Nanobody Variants Against a YafQ Family Toxin

The target is a type II toxin-antitoxin system YafQ family toxin from Bacteroidales.

Target sequence: MKEIRKTSQFKKDYKRFKNDKEFIATLMGIVKLLAEGNQIPEEYNPHPLKGNWKNFMECHVENDTLLIWFDKENDRIELVRLGSHSELFGKGRKR

Starting nanobody, numbered sequentially along the chain: EVQLVESGGGVVQPGGSLRLSCVASRIPVSDRSMAWYRQTPGNQRDWLATIGLGDVTAYADSVKGRFTVSRDNAKNTVYLQMNSLRPEDTALYYCRDSLDDYWGQGTLVTVSS

Folding the sequences together gives this model.
């Protein structure tokens, strides 16, 4: 099983979902597949990001909410962001 | 087109049990996070249980210990086993595909003495 790490920003993103037990169950299912090294089903659209996010992976969790992670060497997964497309990529400026 | 069809509802006495079924078309239930909700007239739908990828499950506090969600991938069906039913469990019960927000038509459960 791969080790799961969480960035500070992921922990902040996660807080607003923590009471949504349905969402959390869906999220934990995806994270379990990542930890096992199993494929996420294609309907969740797992794919690498481009541009400023090169080397990061993304998939849908539900509706317009996305999970972004980094697949590190040595069997490690780093969960980076959790939120809507506009929250993560925005109409605003890149940071 | 994706279609979810619930069944198994009916009239049952308090303390009784029912098993609801949700048969899916055009999506494999094994590849989705699937949920059960219920609704009473004039109220929003209440989440009850989810079975997600990797068979991760979660339950609302109101049903934890009494309801069990499961699935049979060969039959492309999700189940809700409801035990120790109470009059407040009377509702229209829905199955949901959480990824694409597909819903079934619902199946009615009435718990009455």
């Amino acid at each position: 099983m791969k080790e799961i790490r969480k960035t500070s920003q992921f922990k902040k993103d996660y807080k607003r979902f923590k009471n949504d037990k349905e969402f959390i169950a869906t999220l934990m299912g995806i994270v379990k597949l990542l930890a096992e090294g199993n494929q996420i089903p294609e309907e969740y659209n797992p794919h690498p990001l481009k541009g400023n996010w090169k080397n990061f992976m993304e998939c849908h969790v539900e509706n317009d909410t996305l999970l972004i992670w980094f697949d590190k060497e040595n069997d490690r997964i780093e969960l980076v962001r959790l939120g809507s497309h506009s929250e993560l990529f925005g109409k605003g400026r890149k940071r | 087109e994706v279609q979810l069809v619930e069944s198994g509802g009916g009239v049952v006495q308090p303390g009784g049990s029912l098993r609801l079924s949700c048969v899916a078309s055009r999506i494999p239930v094994s590849d989705r996070s699937m949920a059960w909700y219920r609704q009473t007239p004039g109220n929003q739908r209440d989440w009850l249980a989810t079975i997600g990828l990797g068979d991760v499950t979660a339950y609302a506090d109101s049903v934890k210990g009494r309801f069990t969600v499961s699935r049979d991938n060969a039959k492309n069906t999700v189940y809700l086993q409801m035990n120790s039913l109470r009059p407040e469990d009377t509702a229209l019960y829905y199955c949901r595909d959480s990824l694409d927000d597909y819903w079934g038509q619902g199946t009615l459960v009435t718990v009455s003495s």

The structures here are computed rather than measured, so every effect on binding is a prediction.

What happens when the starting nanobody takes Ser33Phe + Leu53Phe + Gly54Ser + Tyr59His?

Result: A large predicted loss, with no reliable bound pose. In CDR1, Ser33 had hydrogen-bonded to target Thr26. In CDR2, Leu53 had nestled among target Gly29, Leu33, Pro41 and Tyr44, Gly54 had made a backbone hydrogen bond to target Lys32, and Tyr59 had only grazed target Lys21. Two new rings may crowd the interface, but no swap can be singled out. The starting design remains the parent for the next variant.

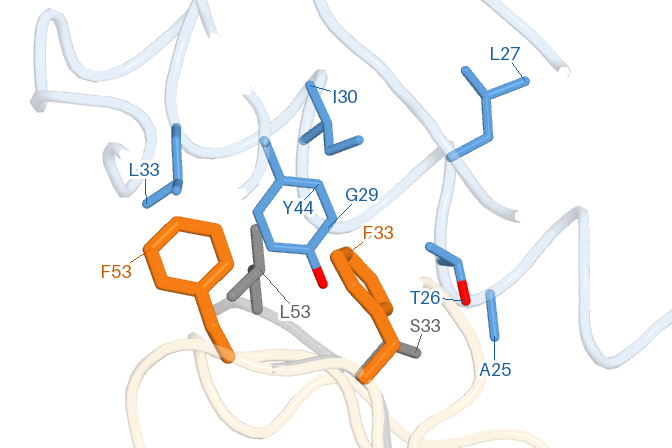
Leu53Phe and Ser33Phe overlaid on the parent's pose near target Thr26, Gly29, Leu33 and Tyr44, with old side chains gray, new ones orange and target residues blue. Each close-up shows one of several predicted models, with close polar atoms joined by dashes; only those that persist from model to model count as bonds in the text.

How does Leu99Met in CDR3 fare?

Result: It is predicted to bind more weakly and is dropped. Methionine lies against target Glu43 and Tyr44 just as leucine did. Elsewhere, binder Leu53 reaches target Ile30, while binder Arg32 leaves target Glu43. These shifts do not clearly explain the loss, though a flexible methionine may cost more to hold in place.

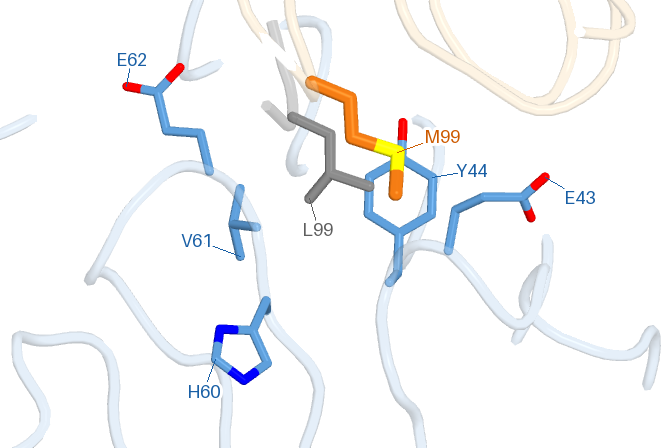
Leu99Met beside target Glu43, Tyr44 and Val61.

What does Gly52Ala do in CDR2?

Result: Predicted affinity rises, and this variant becomes the parent. Glycine had no lasting contact, whereas alanine brushes Ala25 and Thr26 on a target helix. The methyl group may fill a small gap or steady the loop. The gain comes even though binder Arg32 loses its contact with target Glu43.

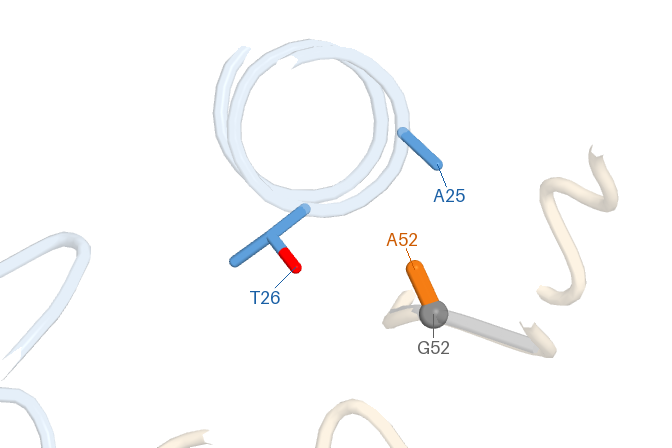
Gly52Ala next to target Ala25 and Thr26.

And Asp31Glu + Gly54Asn + Val56Asp + Leu99Phe?

Result: The variant comes out far behind in the prediction, without a dependable pose, and is discarded. Position 31 stays negative near target Glu43, and positions 54 and 99 both grow larger. Val56 had rested on target Met28, Gly29 and Lys32, where an aspartate could be costly to shield from water. Any of the four might contribute.

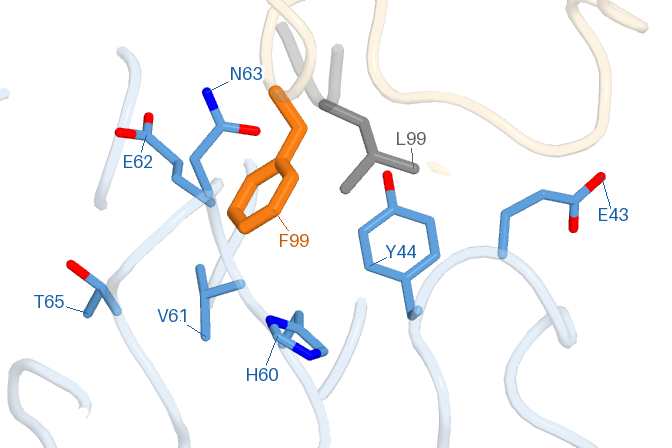
Leu99Phe placed on the parent's pose near target Glu43, Tyr44 and His60.

What about Asp31Ile + Val56Asp + Arg96Tyr + Leu99Ile?

Result: Predicted affinity falls sharply and no convincing complex emerges, so the parent stands. Removing Asp31's charge near target Glu43 could help, but the variant also gives up the salt bridge from CDR3's Arg96 to target Glu22 and reshapes position 99. Val56Asp recurs, making it a suspect, though it is never tested alone.

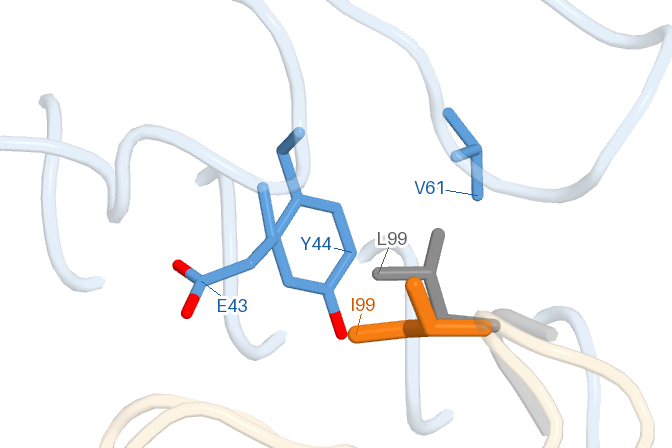
Leu99Ile overlaid on the parent's pose by target Glu43, Tyr44 and Val61.

What is the effect of Asp31Arg in CDR1?

Result: It is predicted to bind more tightly and is carried forward. Aspartate had leaned on target Pro41 while holding a negative charge close to target Glu43. Arginine keeps the proline contact and forms a salt bridge with that glutamate. Turning repulsion into attraction is the likely source of the gain.

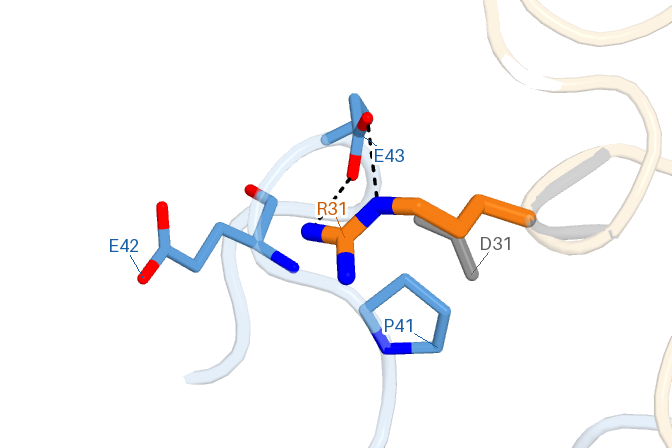
Asp31Arg beside target Pro41, Glu42 and Glu43.

How does the nanobody respond to Leu53Ala?

Result: The swap is computed to be unfavorable, so leucine stays. Leucine had spanned target Gly29, Leu33, Pro41 and Tyr44, while alanine reaches only Gly29. This largely nonpolar patch appears to need a side chain long enough to cover it.

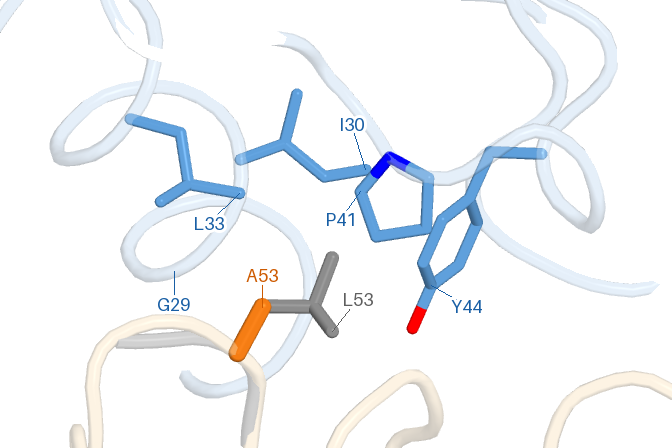
Leu53Ala among target Gly29, Leu33, Pro41 and Tyr44.

What follows from Ser98Lys in CDR3?

Result: Predicted binding is about the same, and the parent is retained. Serine had been in only marginal contact with target Glu22 and Glu62, and lysine forms salt bridges with both. However, binder Arg96 loses its own bridge to Glu22. The two positive side chains may compete, so that one interaction largely replaces another.

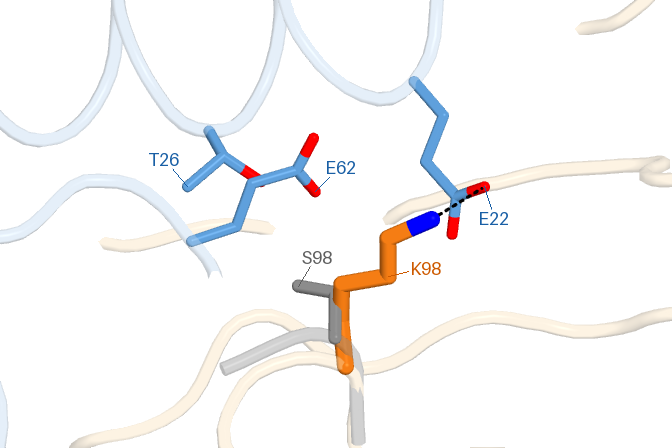
Ser98Lys near target Glu22, Thr26 and Glu62.

Where does Arg32Tyr + Thr50Met + Gly54Glu + Leu99Asn land?

Result: Far behind the parent in the prediction, with no trustworthy pose, and it is set aside. Binder Arg32 had lain against target Glu43, Thr50 against target Ala25, and Leu99 against target Glu43 and Tyr44. The swaps remove a positive charge near a glutamate, add bulk at positions 50 and 54, and make position 99 polar. Their separate effects are unknown.

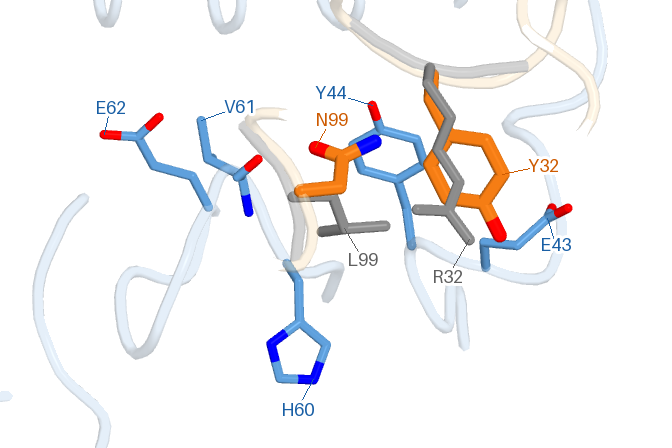
Leu99Asn and Arg32Tyr placed on the parent's pose near target Glu43, Tyr44 and Glu62.

How about Ser33Ala + Ala35Leu + Ala52Asp + Leu53Met?

Result: This set is computed to be strongly unfavorable, yields no reliable pose and is not kept. It removes the Ser33 hydroxyl near target Thr26 and alters Leu53's fit to its nonpolar patch. Binder Ala35 had just reached target Glu22, and Ala52 target Ala25 and Thr26. Larger side chains may not fit those two spots, but the combination cannot establish that.

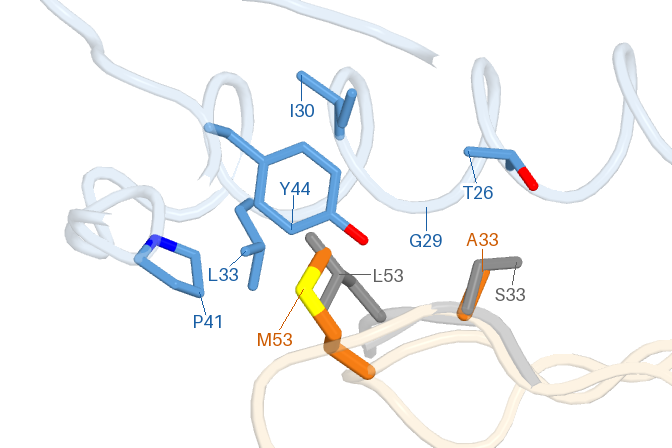
Leu53Met and Ser33Ala overlaid on the parent's pose by target Thr26, Gly29, Leu33 and Tyr44.

What does Asp55Asn do in CDR2?

Result: The prediction is essentially unchanged, as is the parent. Neither side chain holds a contact with the target, which may be why removing the charge matters so little.

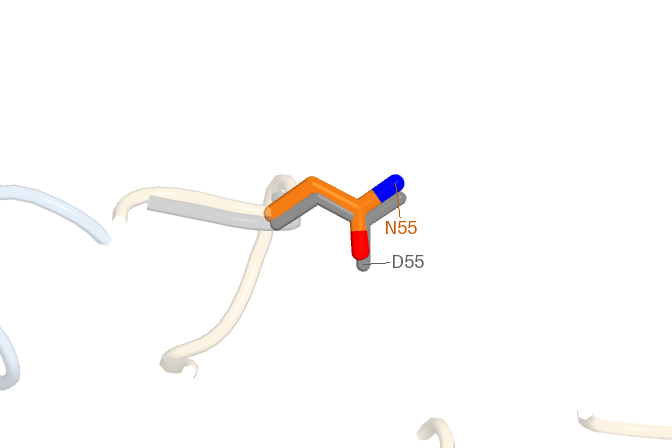
Asp55Asn, with no target residue close enough to be drawn.

What comes of Pro28Lys + Gly54Ala + Asp55Asn + Ser98Lys?

Result: A predicted gain, and all four swaps pass into the new parent. Ala54 keeps the backbone hydrogen bond to target Lys32 and adds packing against target Lys32 and Leu33. Binder Pro28 had grazed target Glu43, but Lys28, like Asn55, makes no lasting contact. Lys98 again bridges target Glu22 and Glu62 as Arg96 lets go. Binder Arg32 gains a salt bridge to target Glu43 and contact with target Tyr44, while Ser33 loses some packing on target Thr26.

Asp55Asn and Ser98Lys were each neutral alone, so Ala54's new contacts or a CDR1 adjustment after Pro28Lys are plausible explanations. Neither is isolated.

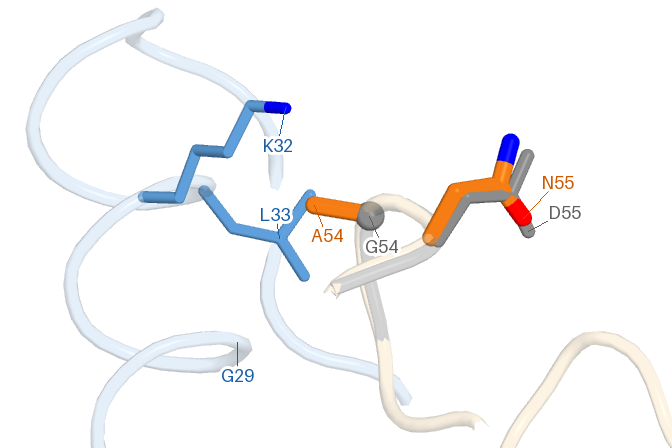
Gly54Ala and Asp55Asn, shown with target Gly29, Lys32 and Leu33.

How does Ala52Phe + Leu53Val + Ala54Asp + Leu99Tyr compare?

Result: It is predicted to bind far more weakly, with no dependable pose, so the parent holds. Three consecutive CDR2 residues facing the target helix change at once: position 52 gains a ring, 53 shortens, and 54 becomes charged beside target Lys32 and Leu33. Position 99 also gains a ring near target Tyr44. A poor fit is plausible, but its source is unresolved.

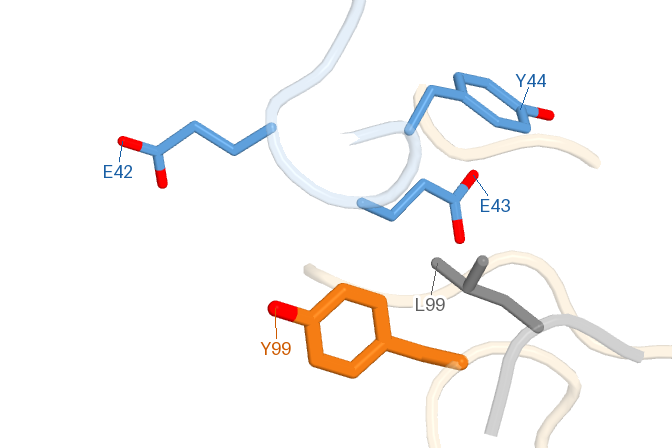
Leu99Tyr near target Glu42, Glu43 and Tyr44.

What happens with Ser33Gly?

Result: Predicted affinity holds about level, and serine is kept. Glycine loses the hydrogen bond to target Thr26 but preserves the backbone bond to target Tyr44. Binder Tyr37 also loses its packing against target Glu22. The serine hydroxyl seems to add little overall.

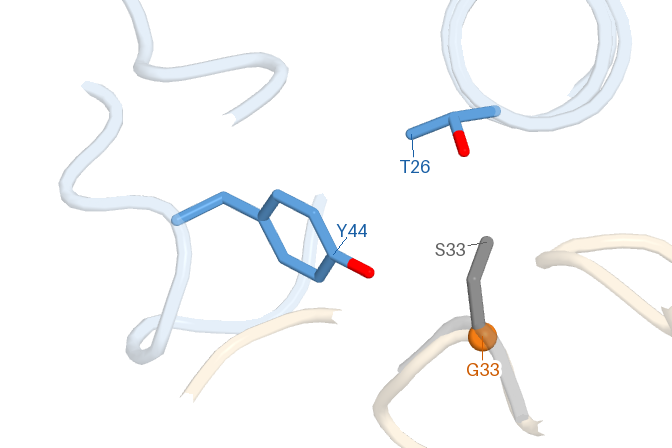
Ser33Gly beside target Thr26 and Tyr44.

And Lys98Tyr?

Result: There is no clear predicted gain or loss, and lysine stays. Tyrosine exchanges the salt bridges for packing against target Glu22, Thr26 and Glu62, while binder Arg96 recovers its bridge to Glu22. As with serine here, Arg96 seems able to supply the positive charge.

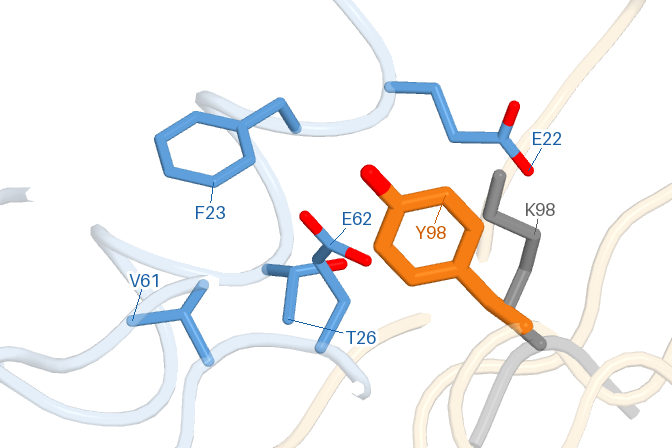
Lys98Tyr near target Glu22, Thr26 and Glu62.

What does Arg31Leu + Arg32Gln + Leu53Ser + Lys98His bring?

Result: A large predicted loss and no credible pose, so the parent is retained. The variant removes both arginines paired with target Glu43, replaces the lysine bridging target Glu22 and Glu62, and puts a small polar residue on Leu53's nonpolar patch. That last swap echoes the predicted loss with Leu53Ala, although the damage cannot be apportioned.

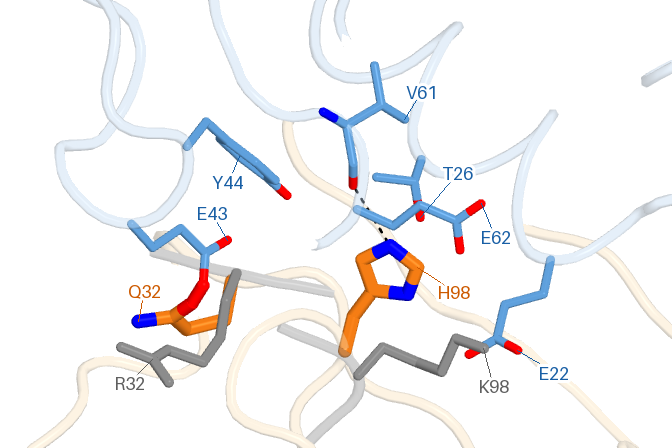
Lys98His and Arg32Gln placed on the parent's pose near target Glu22, Glu43, Tyr44 and Glu62.

Which design ends up best?

The nanobody carrying Pro28Lys + Asp31Arg + Gly52Ala + Gly54Ala + Asp55Asn + Ser98Lys comes out far ahead of the start in the prediction, with a confidently modeled interface.

Final sequence: EVQLVESGGGVVQPGGSLRLSCVASRIKVSRRSMAWYRQTPGNQRDWLATIALANVTAYADSVKGRFTVSRDNAKNTVYLQMNSLRPEDTALYYCRDKLDDYWGQGTLVTVSS

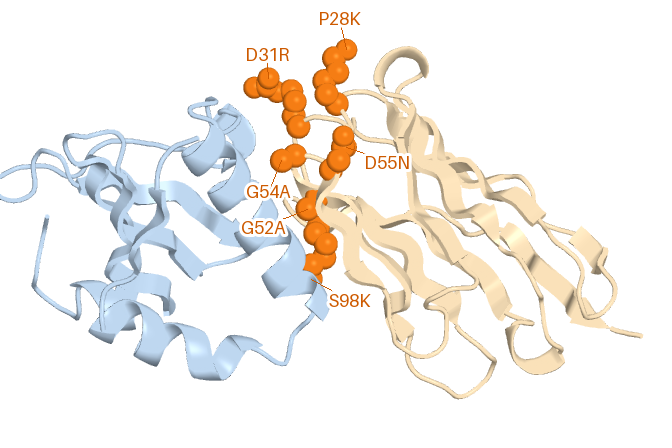
The whole final complex, with the target pale blue, the nanobody pale orange and side chains that differ from the start as orange spheres.

What does this target want from a binder?

The predictions favor positive charge facing target Glu43, most clearly from binder Arg31, with Arg32 alongside. Target Glu22 pairs with either Arg96 or Lys98, and supplying both brings no clear benefit. In the modeled framework, binder Tyr37 and Trp47 also meet Glu22, and Asp61 pairs with target Lys21.

Along the target helix from Ala25 to Leu33, the predictions favor close nonpolar packing: alanine at binder position 52 and leucine at 53. Ala54, Val56 and Thr50 complete that surface, though none is tested alone. At position 99, leucine is preferred to methionine against target Glu43 and Tyr44. Binder positions 33, 55 and 98 tolerate the single swaps tried, with 33 keeping its backbone bond to target Tyr44.

The predictions argue against aspartate at 31 and against trimming Leu53. They also counsel caution with several simultaneous swaps that put bulk or negative charge against the target helix, since such combinations repeatedly leave no reliable pose.